Fitting a minibinder to a DUF6378 protein

This site on a DUF6378 domain-containing protein from Pseudomonadota poses a mixed chemical problem. Greasy helical side chains need covering, yet beside them lie charged residues and loop backbone that need water or polar partners. All structures and binding effects here are computed, not measured.

The target: MIRLGKQLLEEAATTIDARGDHYGTPMDNFTRIARLWSVILDTEVTPMQVGLCLDAVKTARLCATPEHWDSLVDKAGYAAATAECLKPIGTDDSS

The 68-residue starting binder: SESILERLADVIEELEDEAKGKSDDVKKMIKEIKEQADYIRKNPDDDDPQILKLMQLMADFMEAVEND

Predicted starting complex, target first:
Amino acid sequence: MIRLGKQLLEEAATTIDARGDHYGTPMDNFTRIARLWSVILDTEVTPMQVGLCLDAVKTARLCATPEHWDSLVDKAGYAAATAECLKPIGTDDSS
Amino acid sequence: SESILERLADVIEELEDEAKGKSDDVKKMIKEIKEQADYIRKNPDDDDPQILKLMQLMADFMEAVEND
């Protein structure tokens, strides 16, 4: 019997691996969305805020449809993409 | 300052360029974005829910373009 939680994380990880080589990073996508949203809202939007807002949308979908597997996979992917918006670990390029 | 509608027109032009060479599904999404932006322009008193819908359509488009 497969643990559904592990299966979910593996699906999200597979999606991230497939994208990272050919289509730009999740950080780049969130940055593009943030710029689009900042035009609409007439205020600064950060890539981190995009990840958090998209996660909230998936939460709302699950409130209406609790068994919606793709929303669970998407939430895991958004958490990973949001983490990529953090400062890189171990940078020692101070000049 | 430039109005939100003028900035939206510029943004939509950029999204249309991104859709070139993409699937019919992606091209349909840009049509939906244009229709939503036009609705907002014609119905300024119905702003908040329609603006949120436009924001979601743009996020969906960017994800679809990345996956296509």

The binder's first and third helices lie against target Ile33, Leu36, Trp37, Val39 and Ile40. Each variant is made from, and compared with, the best design so far, called the working design.

Does L54I improve recognition of the target? Yes, predicted recognition improves, and the change stays. In the binder's third helix, Leu54 touched target Ile40, whereas Ile54 has no steady contact. The benefit may be indirect: binder Leu8 now meets Ile40, and binder Arg7 trades its salt bridge with target Asp42 for hydrogen bonds to the backbone of Val39 and Ile40.

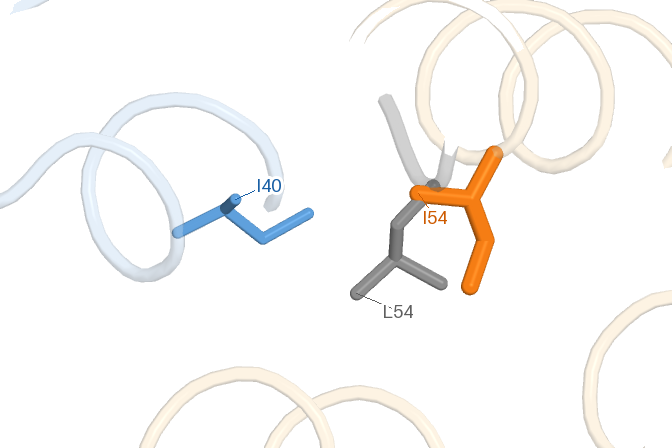
L54I beside target Ile40, with the old side chain gray, the new one orange and target residues blue. These views use one predicted model apiece and draw its polar contacts as dashes; the discussion ignores those that don't recur across predictions.

Would one expect E14W, I51R and A59V together to weaken binding? Yes, much weaker binding is predicted, with no reliable pose. Binder Glu14 and Ile51 only grazed target Leu36 and Ile40, respectively, while Ala59 sat against Ile33. Larger side chains may crowd this face, but no single change can be blamed.

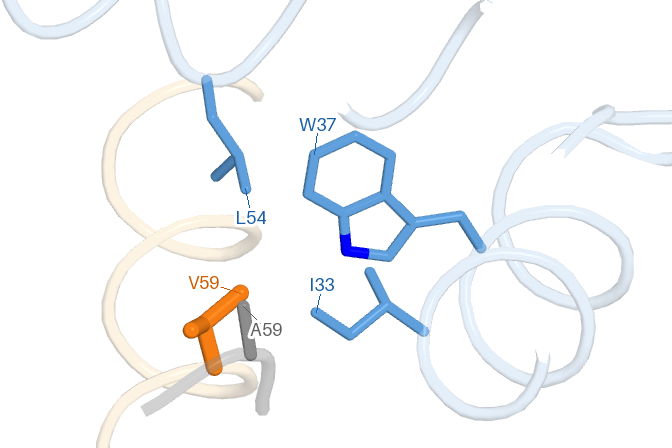
A59V with target Ile33, Trp37 and Leu54.

In which direction do R7I, A59D and M62I push binding? Sharply downward in the prediction, which yields no convincing complex. The binder loses Arg7's hydrogen bonding, puts a charge beside target Ile33, and replaces the flexible Met62 that covered target Arg32, Ile33 and Leu36. Any of these could be costly.

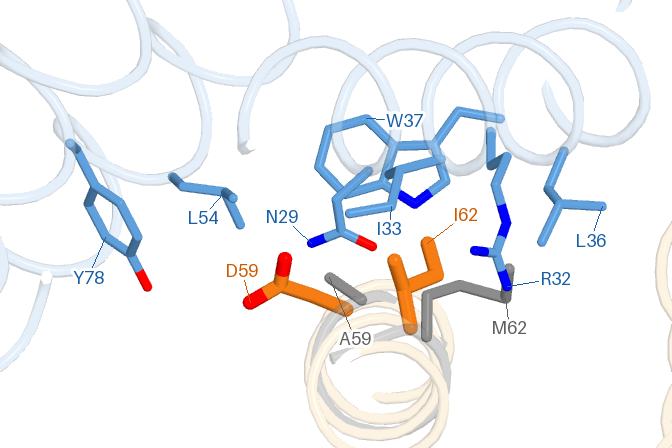
A59D and M62I laid onto the earlier pose, near target Arg32, Ile33 and Leu36.

True or false: E14P, L15I and D68E change binding very little. False; modelled binding deteriorates badly, and placement becomes uncertain. Binder Glu14 and Leu15 merely brushed target Leu36, and terminal Asp68 had no steady partner. Proline, lacking a backbone hydrogen-bond donor, may disrupt the first helix.

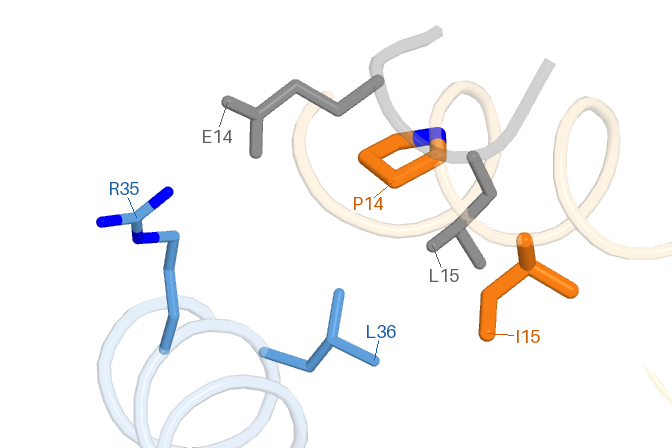
L15I and E14P near target Arg35 and Leu36.

Which way do M62Y and E66R shift affinity? Upward, the model predicts, and both are kept. On the third helix, Tyr62 retains methionine's contacts and adds a backbone hydrogen bond with target Asn29. Glu66 lay against target Tyr23 and Asn29; Arg66 instead reaches Pro26 and hydrogen-bonds to the backbone of Thr15, Asp17 and Gly24. Arginine suits backbone carbonyls, though the pair shares the credit.

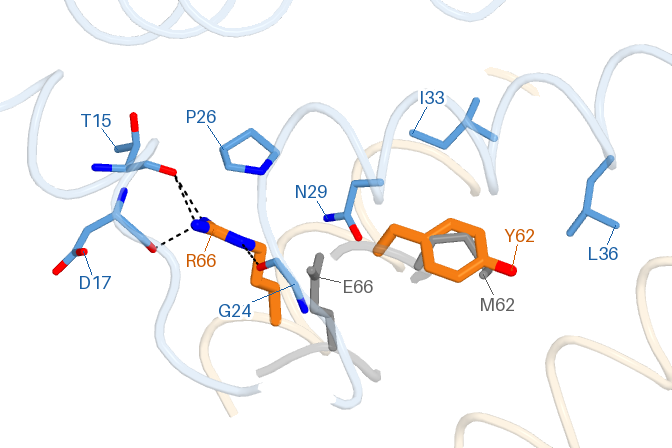
E66R and M62Y with target Thr15, Asp17, Gly24, Pro26 and Asn29.

Does Q56I improve recognition? Yes, computed recognition improves, so it joins the working design. Both side chains at this third-helix position touch target Val57, and a hydrocarbon is plausibly a better neighbor for valine than a polar amide.

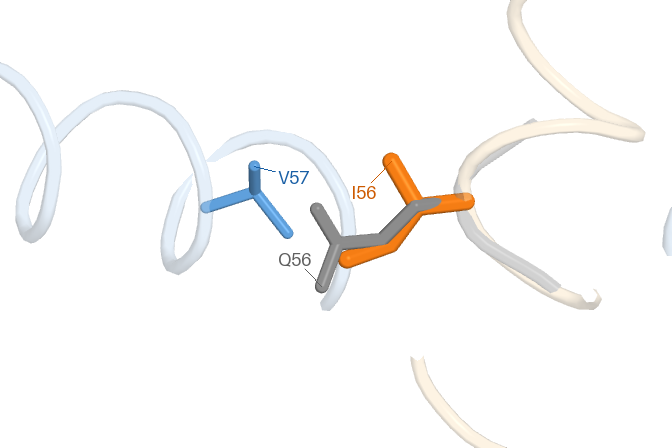
Q56I beside target Val57.

Would one expect weaker binding from M55Y, Y62S and R66E? Yes, far weaker binding is expected, and no dependable pose emerges. Binder Met55 nestled against target Trp37, Ile40 and Leu41, where a stiff ring may fit poorly. Serine also gives up Tyr62's broad coverage, and glutamate cannot donate Arg66's hydrogen bonds.

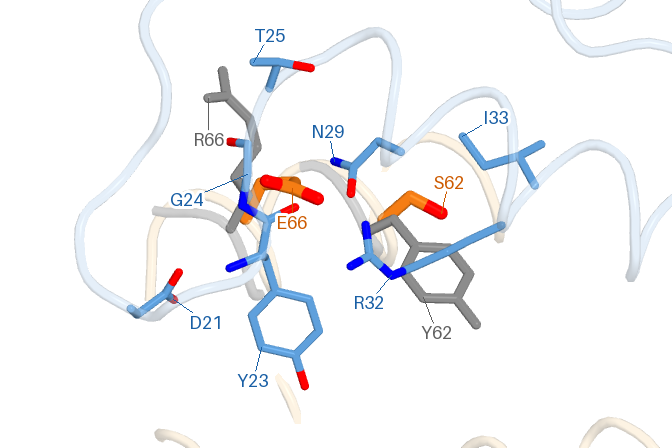
R66E and Y62S laid onto the earlier pose, near target Tyr23, Gly24, Asn29 and Arg32.

Where does K22R push binding? Nowhere; predicted binding stays about level, and the working design stands. Either long, positive side chain in this binder loop rests on target Tyr23. New contacts from binder Tyr62 to Tyr23 and from Arg66 to target Asn29 bring no evident benefit.

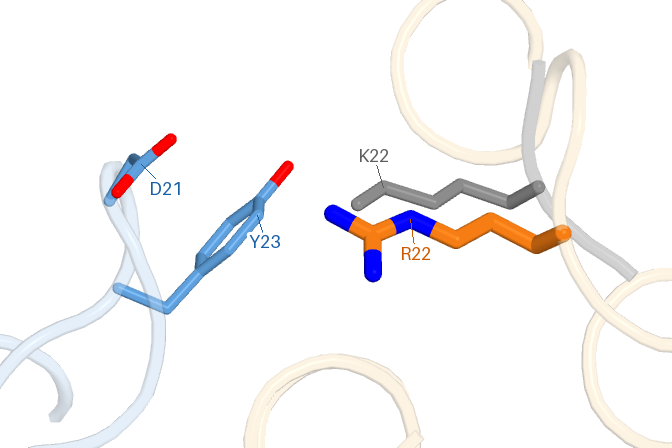
K22R near target Asp21 and Tyr23.

True or false: E14V, K22R, E35D and M58T together make little difference. False; predicted binding improves, and all four carry forward. Binder position 14 exchanges a salt bridge with target Arg35 for nonpolar contact with Leu36. Thr58 keeps Leu36 but gives up methionine's reach to Trp37 and Ile40, while neighboring binder Ala59 regains target Ile33. Binder Arg22 only skims Tyr23, and position 35, on the second helix, remains without a steady partner. Compact side chains may let the helices settle better, but neither Val14 nor Thr58 is tested alone.

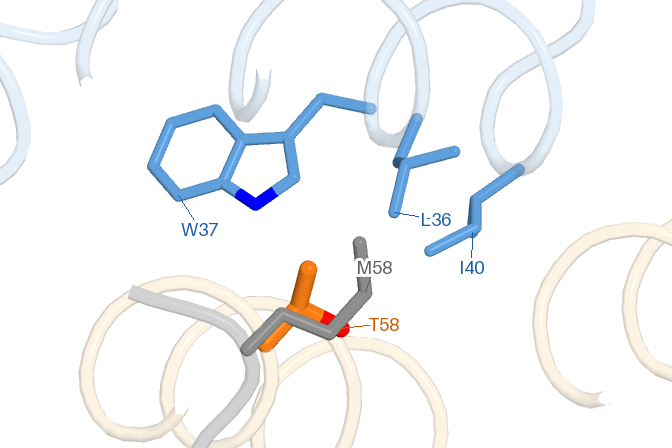
M58T with target Leu36, Trp37 and Ile40.

How do R7V and I56V shift affinity? Predicted affinity drops steeply. Neither shortened side chain holds a steady contact, so the binder loses its bonds to the target's Val39 and Ile40 backbone and its touch on Val57. The pose shifts, and binder Val11, Val14 and Leu15 lose contacts too, suggesting that the first helix has lost an anchor.

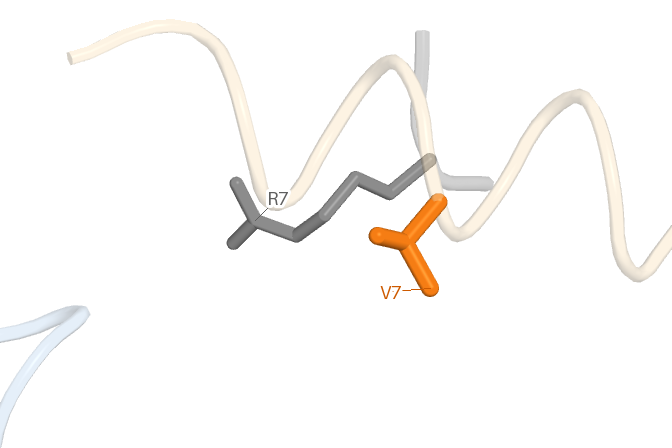
R7V with the old binder laid onto the new pose, and no target residue close enough to draw.

Do I4L, E18M, Y62N and R66E improve recognition? No, modelled recognition worsens. On the first helix, Leu4 loosens isoleucine's contact with target Ile40, and position 18 stays unengaged. Asn62 hydrogen-bonds to target Asn29 and Arg32 but abandons Leu36, while Glu66 forms salt bridges with Arg19 and Arg32 but leaves Pro26. These exposed polar pairings apparently fail to repay the lost packing.

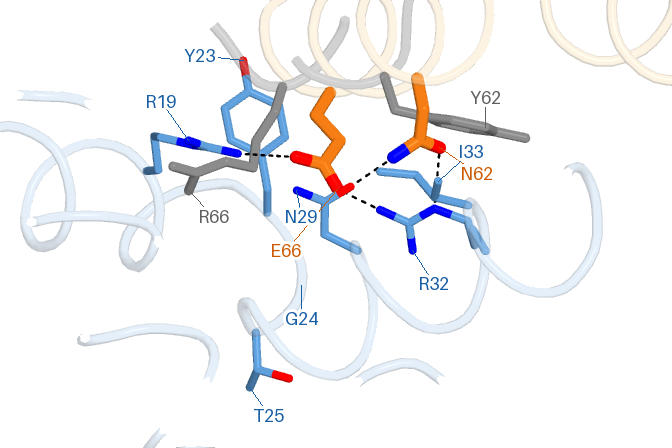
R66E and Y62N with target Arg19, Tyr23, Asn29 and Arg32.

Would one anticipate weaker binding with R7Y and T58F? Yes, the predicted loss is large, with no trustworthy pose. Tyrosine cannot reproduce binder Arg7's hydrogen-bonding pattern, and phenylalanine may be too bulky where Thr58 met target Leu36.

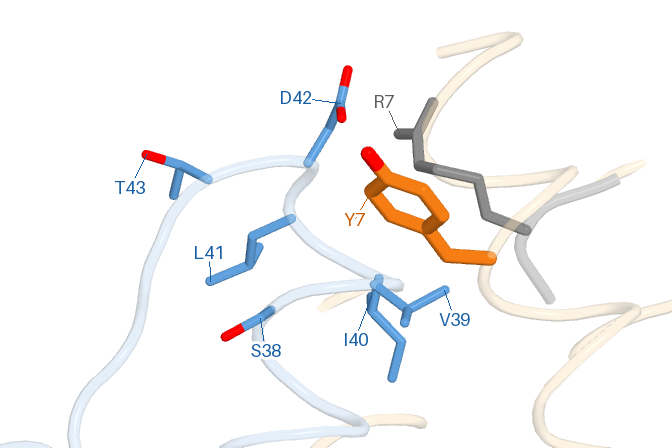
R7Y laid onto the earlier pose, near target Val39, Ile40 and Asp42.

In which direction does M55W push binding? Far downward, by prediction, leaving no credible pose. This lone change suggests that the space by target Trp37, Ile40 and Leu41 suits the binder's pliable methionine better than a large ring, consistent with the Tyr55 variant.

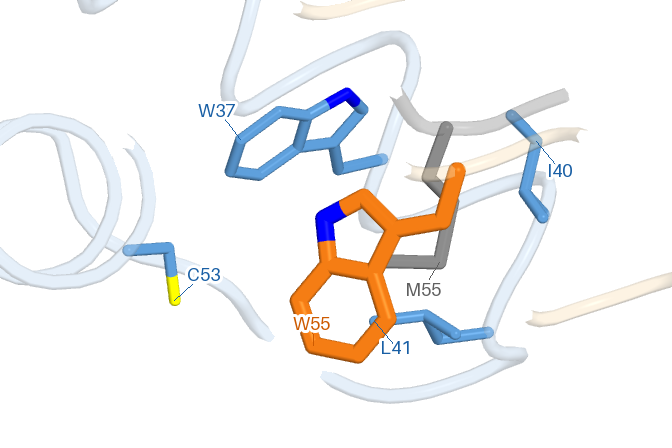
M55W with target Trp37, Ile40, Leu41 and Cys53.

True or false: R7Y with T58Q changes binding very little. False; computed binding falls greatly, again without a settled pose. Glutamine brings an amide to target Leu36 in place of threonine's compact contact. Both this and the Phe58 variant lack binder Arg7, which casts suspicion on that loss without clearing either change at 58.

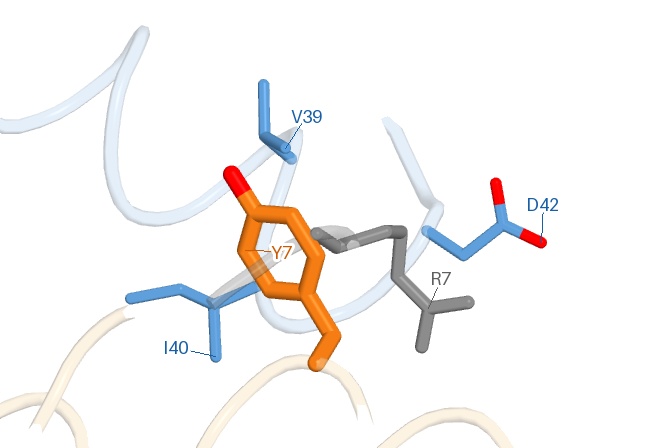
R7Y near target Val39, Ile40 and Asp42.

Which way do E18T, T58V and D60E shift affinity? Predicted affinity rises, and all three are adopted. Binder Thr18 meets target Tyr23, where glutamate had no steady contact. Val58 swaps threonine's hydroxyl for a methyl and touches target Trp37 as well as Leu36. Binder Glu60 loses aspartate's faint contact with target Arg61. Better nonpolar packing is a plausible explanation.

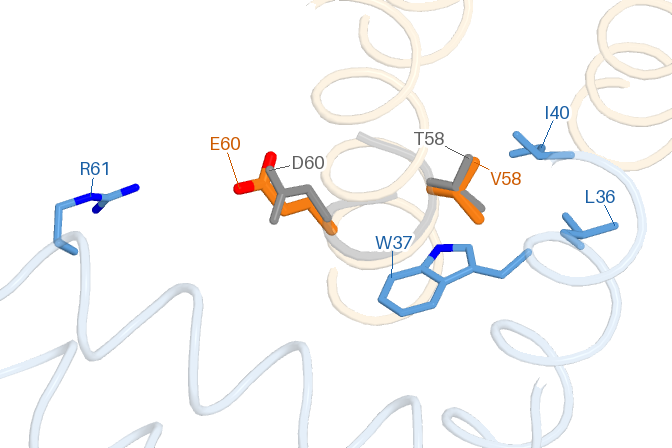
T58V and D60E with target Leu36, Trp37, Ile40 and Arg61.

Do R7I and L15I improve recognition? No, predicted recognition is far worse. Binder Ile7 still touches target Val39 and Ile40, but its side chain cannot hydrogen-bond to their backbone. Binder Ile15 weakens leucine's contact with target Leu36, and Val58 loses target Trp37, although Ala59 gains it. Greasy contact seems a poor substitute for arginine, though L15I may contribute.

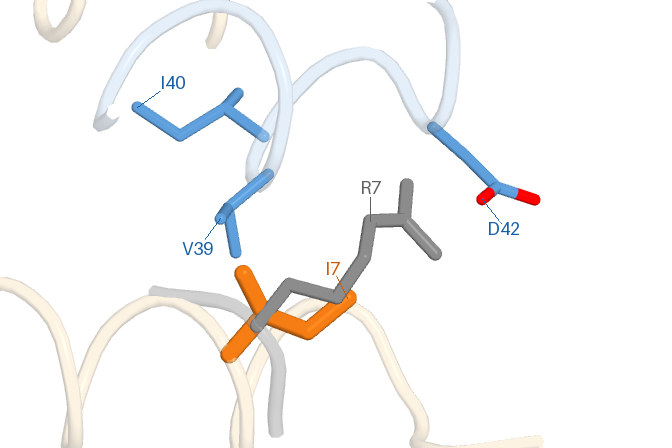
R7I with target Val39, Ile40 and Asp42.

The best design overall is the working design that gained E18T, T58V and D60E. Its modelled interface is confident, and it is predicted to bind far better than the start.

Its sequence: SESILERLADVIEVLEDTAKGRSDDVKKMIKEIKDQADYIRKNPDDDDPQILKIMILVAEFYEAVRND

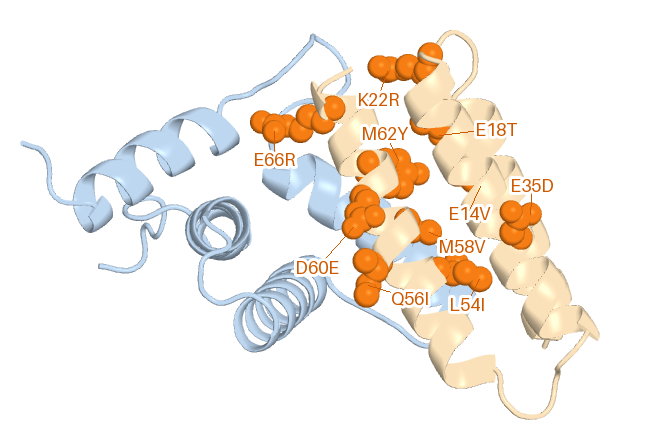
The final complex, with the target pale blue, the binder pale orange and side chains that differ from the start as orange spheres.

For this target, the predictions favor a close-fitting nonpolar center with an arginine at each end. Binder Leu8, Val11, Val14 and Leu15 cover the target's Leu36, Val39 and Ile40 patch. Alongside them, the third helix does well with flexible Met55, compact Val58 and Ala59, and broad Tyr62 around target Ile33, Leu36 and Trp37, plus hydrophobic Ile56 against target Val57.

At the ends, binder Arg7 bonds to the backbone of target Val39 and Ile40, and Arg66 to that of Thr15, Asp17 and Gly24. Binder Glu63 and Asn67 add hydrogen bonds to target Tyr78 and Arg19. The predictions argue most directly against tryptophan at 55. With less certainty, because the changes came in groups, they also disfavor replacing either arginine, shrinking Tyr62, enlarging Ala59, or putting proline at 14 or isoleucine at 15.